Designing a minibinder against lactoylglutathione lyase

This site on lactoylglutathione lyase poses a mixed chemical problem. A loop carrying tryptophan, glycines and prolines lies beside strands bearing both hydrophobic and acidic side chains, so a binder meets greasy surface, polar backbone and negative charge close together.

The target sequence is: MRYLHTMIRVVDLDASIKFYTQGLGFKLVKKNDYEADRFSLAFLEADQDEGRSTQIELTHNWDTKSYERGNAYGHVAYAVDSIDELQAKLKQAGYDLSWGPGKTPDGKTKMAFVDDPDGYEIELLEYR

The starting binder, a helical protein of 90 residues, is: MTLLEEAEEFIRVLREAAAQGRYLDTLPAQRKFWKRLLRARKNGTPGEQAFAEEMLAHFSKFLDKGLSPENMDEFIVDVARAAAAYRRSQ

Folding the sequences together gives this model.
């Protein structure tokens, strides 16, 4: 068994693709439009996941303007080399962290959060 | 809600979590209040901007030390003092 992707629903596919690519440095793997059913899919992968097919799937239903995300789902986490460098890249693209940078309880691991355009929370951890 | 009311609610959440030893359960409240402080620093009145700057400084000190129970207890004292002073100035 192998992990493939997490799917999220987004209200503005172009804004989401911009955030993940220009903000977080993800690569757009493919984008498909399904005109008969009026939705689009975009698959993106983090830079260090290349070749693993471990991806985020963005689902854009063309006729949907909002979603109720609820309060049960938490977040996904990514390991990053430097939160400070990523924050600088985010700011250049017009984004910022939604919390932090901060440190884990033992004071040893730098961590942060960023929100995507739909408010999906992403945890960032400085792991090697 | 006003910035002061949100700060007071945040402090209440932190105190309840600390009393129960549930320090990591505060992360959603921390993210919510952090975003509110950034908005106040950007778009608030001069008084709100000054208060948000002080609260963000306490936050940054806490986050730089790490999310330990001891560091959170110190943070609660600092932000409660700042909120009480701000309330008196209103």
């Amino acid at each position: 068994m192998r992990y493939l992707h997490t799917m999220i629903r987004v209200v503005d596919l172009d804004a989401s693709i911009k955030f993940y690519t220009q903000g977080l440095g993800f690569k757009l793997v493919k984008k498909n439009d399904y005109e008969a059913d009026r939705f689009s899919l975009a698959f993106l992968e983090a830079d260090q996941d290349e070749g693993r097919s471990t991806q985020i799937e963005l689902t854009h239903n063309w006729d949907t303007k909002s979603y109720e995300r609820g309060n049960a789902y938490g977040h996904v986490a990514y390991a990053v080399d430097s939160i400070d460098e990523l924050q600088a890249k985010l700011k250049q693209a017009g984004y910022d962290l939604s919390w932090g940078p901060g440190k884990t309880p033992d004071g040893k691991t730098k961590m942060a959060f960023v929100d995507d355009p739909d408010g999906y929370e992403i945890e960032l951890l400085e792991y090697r | 809600m006003t910035l002061l009311e949100e700060a007071e609610e945040f402090i209440r959440v932190l105190r309840e979590a600390a009393a129960q030893g549930r320090y990591l359960d505060t992360l959603p409240a921390q993210r919510k209040f952090w975003k509110r402080l950034l908005r106040a620093r950007k778009n608030g009145t001069p008084g709100e901007q000054a208060f948000a700057e002080e609260m963000l400084a306490h936050f940054s000190k806490f986050l730089d030390k790490g999310l330990s129970p001891e560091n959170m207890d110190e943070f609660i004292v600092d932000v409660a003092r700042a909120a009480a002073a701000y309330r008196r100035s209103q």

All structures and outcomes here are computed predictions, plausible but unconfirmed by measurement. Each variant is compared with the parent sequence, meaning the best design up to that point.

Q: What does W34M+F59Y do in the binder's second and third helices?

A: It ranks worse. In the parent sequence, W34 rests against target W99 and F59 grazes it, whereas the variant cannot be placed reliably on the target. Losing the ring at 34 may matter, but the two edits are not separated here.

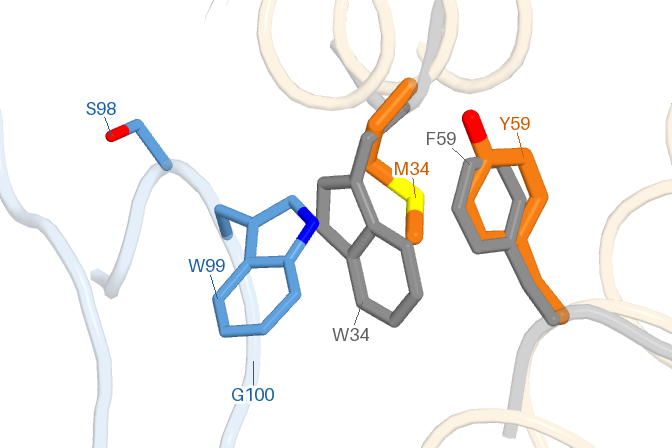
W34M+F59Y near target S98, W99 and G100, with old side chains gray, new ones orange and target residues blue. Each close-up shows one of several predicted models, with close polar atoms joined by dashes; a bond that most other predictions lack is treated as absent in the text.

Q: How does K35L, in the second helix, fare?

A: The edit is predicted to be damaging. Binder K35 lies against target S98 and forms a salt bridge with target D115. Leucine has no charge to offer the aspartate, which may be why no dependable binding arrangement emerges.

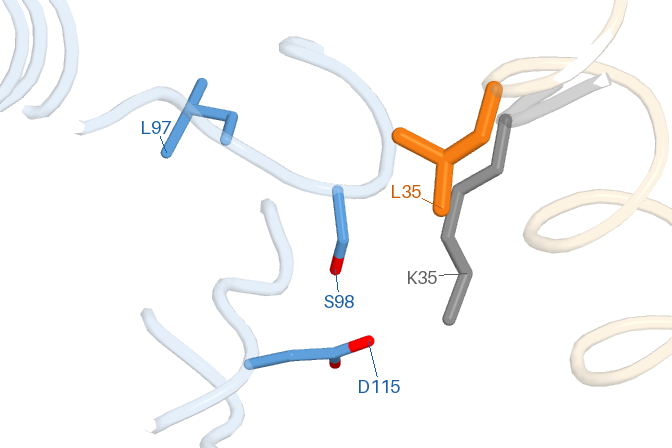
K35L beside target L97, S98 and D115.

Q: What happens with D64P in the third helix?

A: The variant is a poorer predicted binder. The backbone of binder D64 hydrogen-bonds to target K103, and with proline the docking becomes uncertain. Proline lacks an amide hydrogen and restricts the backbone, so it could distort this stretch of helix.

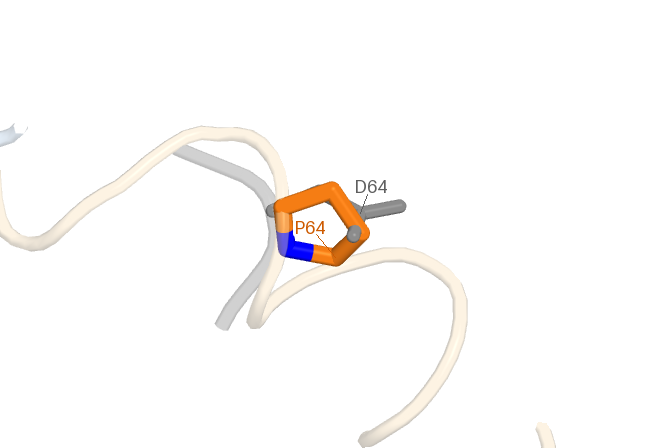
D64P, with no target residue near enough to draw.

Q: And L27V, in the second helix?

A: This ranks worse. Binder L27 presses against target W99, while the valine variant has no clear position on the target. Valine is shorter and less suited to helices, so it probably covers the tryptophan less well.

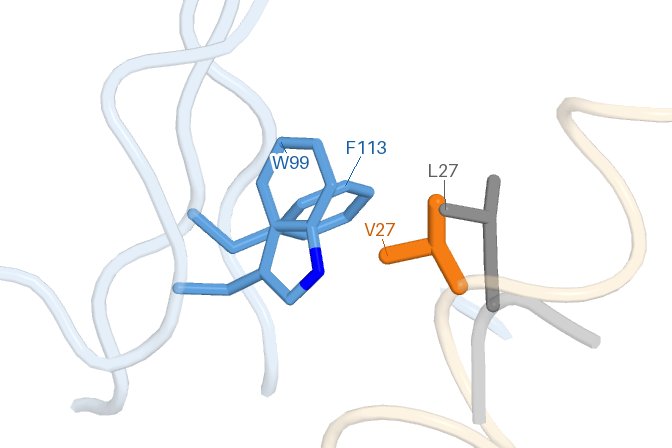
L27V with target W99 and F113.

Q: What comes of R31W+L67F, in the second helix and a loop of the binder?

A: The pair is predicted to be damaging. Binder R31 lies against target W99 and F113 and forms a salt bridge with E121. Binder L67 touches target W99 and P105, and its backbone bonds to that of K103. The variant's placement is unreliable, and either lost charge or added bulk could be responsible.

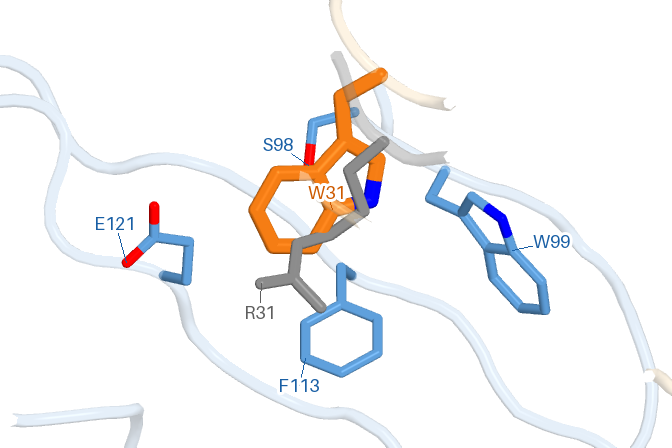
R31W among target S98, W99, F113 and E121.

Q: How does D64T compare with the parent sequence?

A: It ranks worse. The parent's hydrogen bond to target K103 uses the backbone of D64, which threonine could in principle supply, yet no trustworthy complex results. Threonine's branching may suit the helix poorly, or the lost charge may matter.

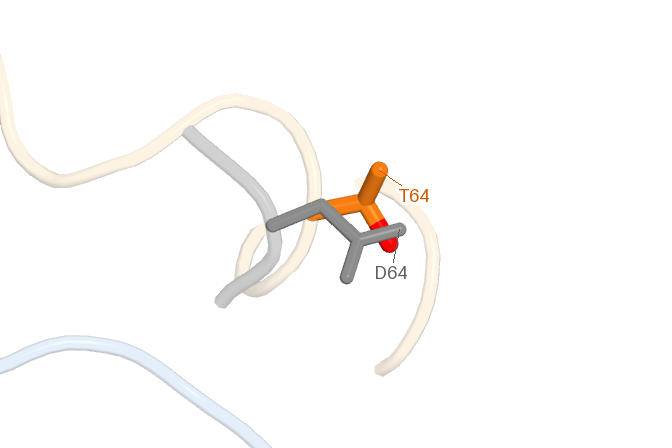
D64T, with no target residue in drawing range.

Q: What is the effect of L24G, in the second helix?

A: It is predicted to be advantageous, and the variant becomes the parent sequence. Binder L24 sits against target P105, which glycine only brushes. The backbone hydrogen bonds from binder L63, D64 and L67 to target K103 also disappear. These losses do not explain the gain.

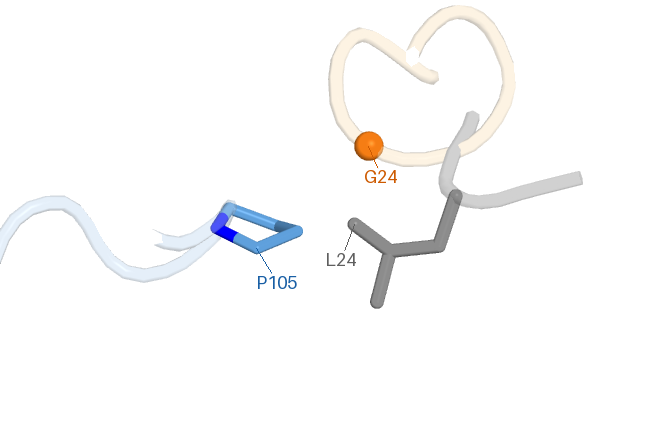
L24G next to target P105.

Q: What does Q30M+R31M+K35H do along the second helix?

A: The variant ranks far worse. In the parent sequence, Q30 hydrogen-bonds to target W99, R31 pairs with target E121, and K35 now pairs with both target D115 and E121. Methionines and a mostly neutral histidine are poor substitutes for that polar chemistry, which plausibly explains why the model cannot settle on a placement. No single edit can be blamed.

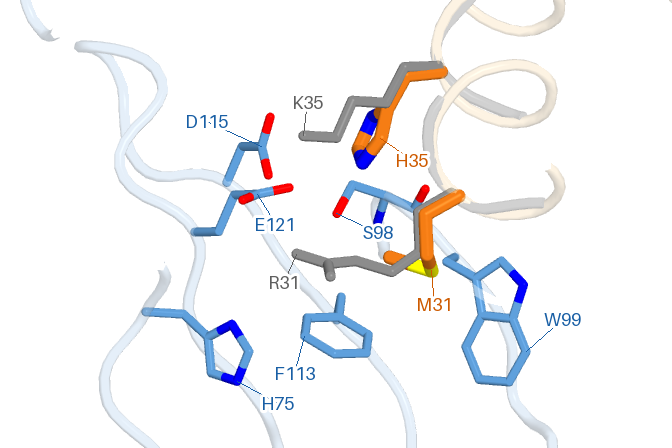
R31M+K35H laid onto the earlier design's pose, near target W99, F113, D115 and E121.

Q: How do the aromatic residues of L27W+R31Y+K35Y fare on that helix?

A: They give a far poorer predicted binder. L27 in the parent sequence fits against target W99, P105 and M111, while binder R31 and K35 supply the salt bridges. The variant has no convincing bound arrangement. Its rings may crowd the site, and they bring no positive charge to the target's acids.

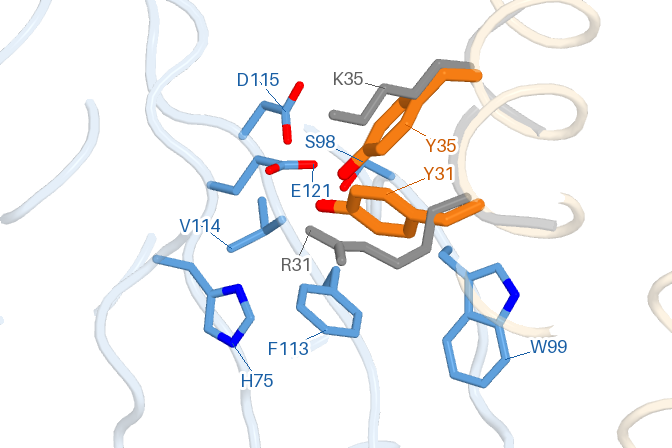
R31Y+K35Y laid onto the earlier design's pose, near target S98, W99, F113, D115 and E121.

Q: What about L63M, in the third helix?

A: It ranks worse. Binder L63 nestles against target W99 and G102, and methionine leaves the docking in doubt. Both residues are hydrophobic, so leucine's compact, branched shape may be what suits this spot.

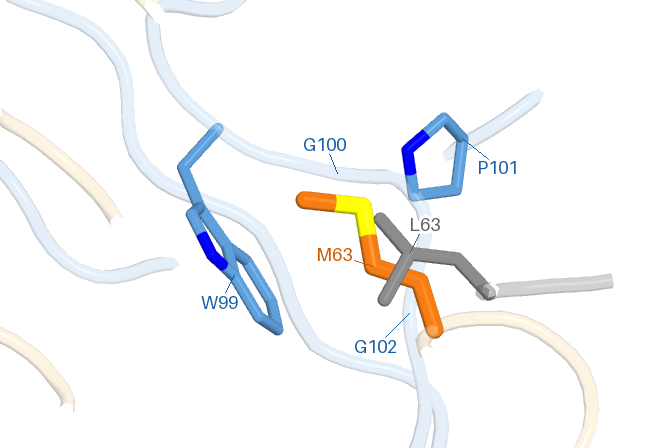
L63M beside target W99, G100, P101 and G102.

Q: How does F59V, in the same helix, turn out?

A: The edit is predicted to be damaging. Binder F59 only skims target W99, yet the valine variant cannot be positioned with confidence. So slight a contact explains little, and the ring may instead support the binder's own fold.

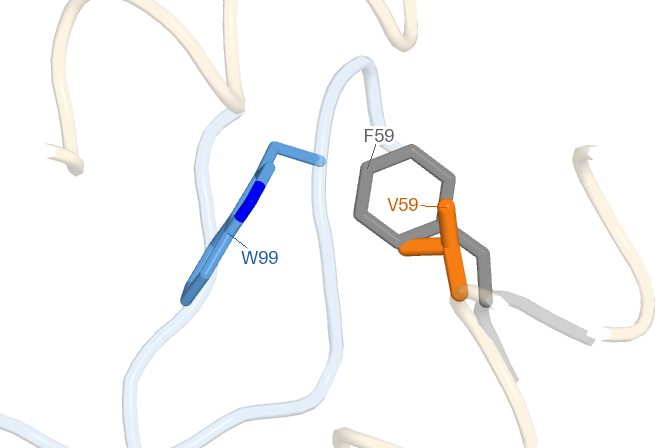
F59V near target W99.

Q: What follows from Q49R, also in the third helix?

A: It is predicted to be tolerated, ranking about the same, and is not carried forward. Neither glutamine nor arginine keeps a steady contact with the target, so the added charge presumably finds no partner there.

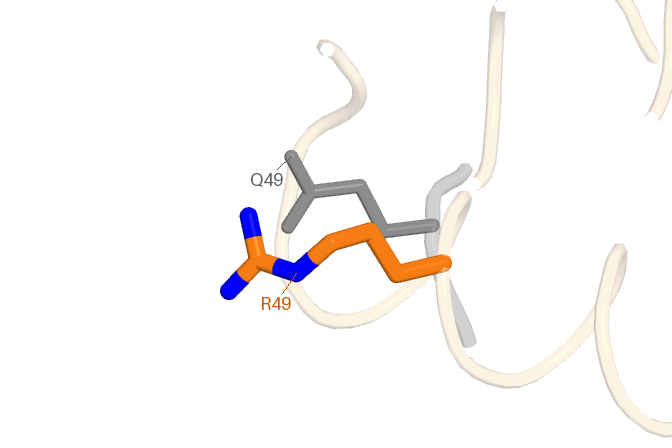
Q49R, with no target residue close enough to show.

Q: What does W34Y+D64E do in the second and third helices?

A: The variant ranks better, and both edits enter the parent sequence. Binder W34 contacts target S98, W99 and G100. Tyrosine keeps S98 and W99, and binder L38 now also meets S98. Position 64 has no lasting target contact before or after. A smaller ring may fit the target loop more comfortably, and glutamate generally favors helices more than aspartate does, but the credit cannot be divided.

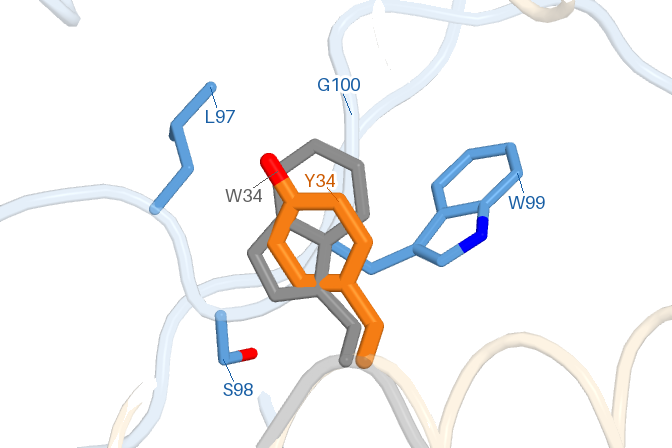
W34Y with target L97, S98, W99 and G100.

Q: How does F59Y fare alone on this parent sequence?

A: It makes a poorer predicted binder. Tyrosine grazes target W99 just as phenylalanine does, but the hydrogen bond from binder Q30 to W99 is lost. The added hydroxyl may disturb nearby packing, so this edit could also have contributed to the result of W34M+F59Y.

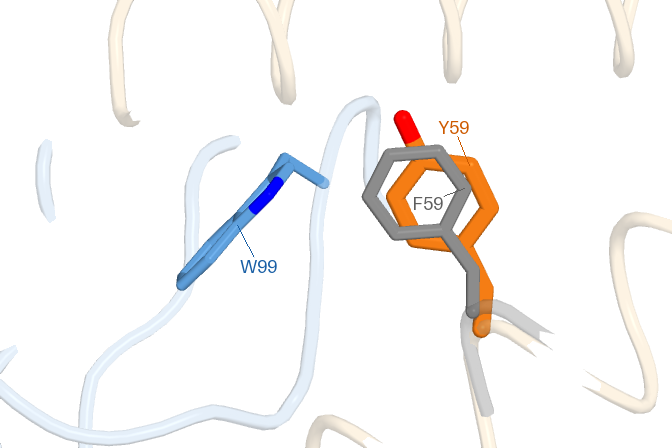
F59Y near target W99.

Q: What happens with G24M+L27M+S68A, in the second helix and a binder loop?

A: The combination is predicted to be advantageous and is carried forward whole. Binder M24 settles against target P105, which glycine hardly reached. Binder M27 keeps leucine's contact with target W99 but not with M111, and A68 lightly touches target P105 where serine had no steady contact.

Elsewhere, binder R31 lies closely against target E121, L63 regains its backbone bond to target K103, and L67 meets target W99, while L38 leaves target S98. The gain may reflect a better overall fit along the target loop, though no edit is isolated.

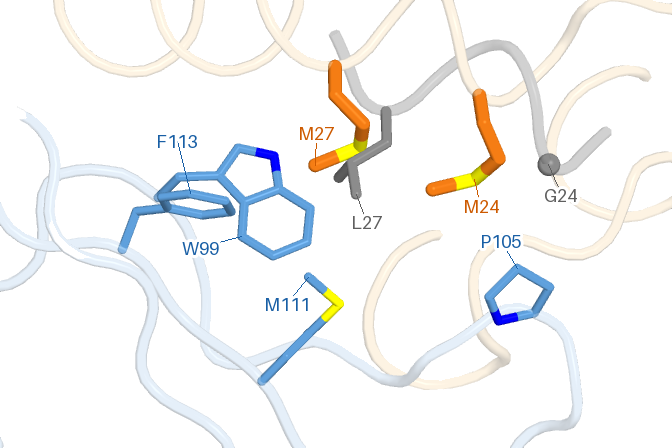
G24M+L27M with target W99, P105, M111 and F113.

Q: What is the effect of M72F, in the fourth helix?

A: The variant is a better predicted binder and becomes the parent sequence. Neither residue holds a steady contact with the target, so the interface offers no explanation. Phenylalanine might firm up the binder's own packing.

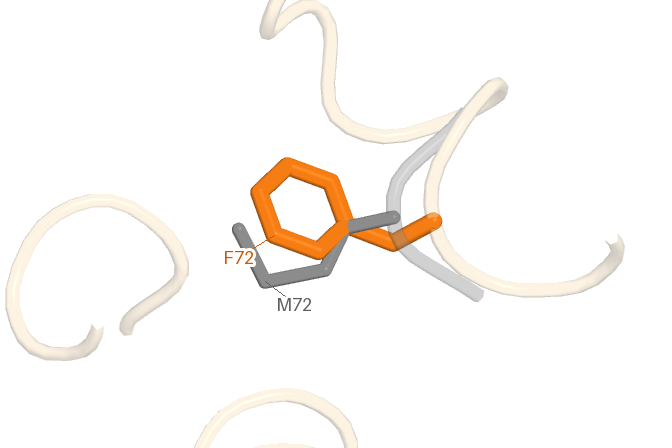
M72F, with no target residue near enough to appear.

Q: How does R31W+Y34N+L67F, in the second helix and a binder loop, compare?

A: It ranks far worse and is not kept. In the parent sequence, Y34 lies against target S98 and W99 and hydrogen-bonds to the backbone of G100. Binder R31 engages target W99, F113 and E121, and binder L67 engages target W99, K103 and P105. The variant cannot be docked reliably. R31W+L67F already ranks worse on an earlier parent, and removing the ring at 34 may add to the harm.

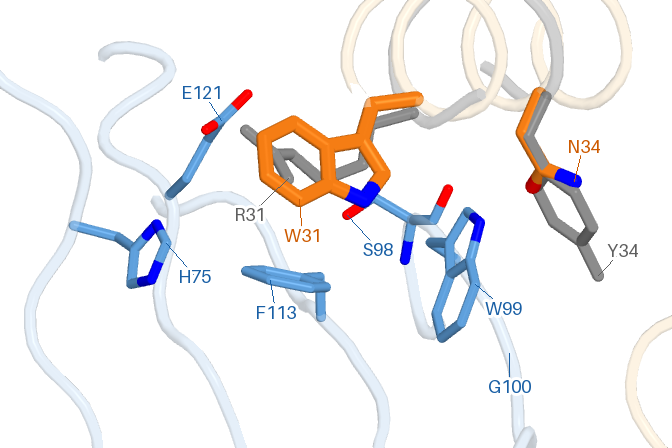
R31W+Y34N near target S98, W99, G100, F113 and E121.

The best design overall is the variant that adds M72F, which differs from the start by L24M+L27M+W34Y+D64E+S68A+M72F. It ranks far better than the starting binder, and its interface is predicted with confidence.

Its sequence is: MTLLEEAEEFIRVLREAAAQGRYMDTMPAQRKFYKRLLRARKNGTPGEQAFAEEMLAHFSKFLEKGLAPENFDEFIVDVARAAAAYRRSQ

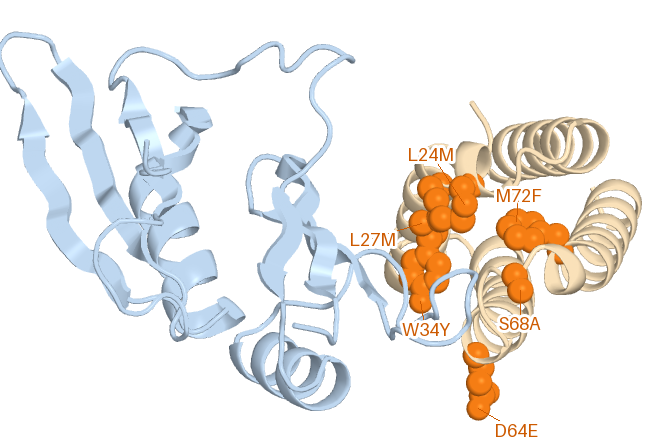
The whole final complex, with the target pale blue, the binder pale orange and the side chains that differ from the start as orange spheres.

The predictions favor a binder that surrounds target W99 while pairing with the neighboring acids. Binder M27, Y34, L63 and L67 cover the tryptophan, and Q30 hydrogen-bonds to it. Leucine or methionine appears to suit position 27, an aromatic ring 34, and leucine 63 and 67. Long, positive side chains, R31 and K35, meet target E121 and D115. Every variant that removes either charge ranks worse, although only K35 is tested alone.

Along the target loop, binder positions 63, 64 and 67 bond to K103 through their backbones, and the favored designs keep an acidic residue at 64. Position 24, facing target P105, seems more permissive, since glycine and methionine each appear in an improved variant. Phenylalanine is favored at binder 59 and 72 despite little or no target contact. The predictions argue against neutral replacements at 31 and 35, valine at 27, valine or tyrosine at 59, methionine at 63, and proline or threonine at 64.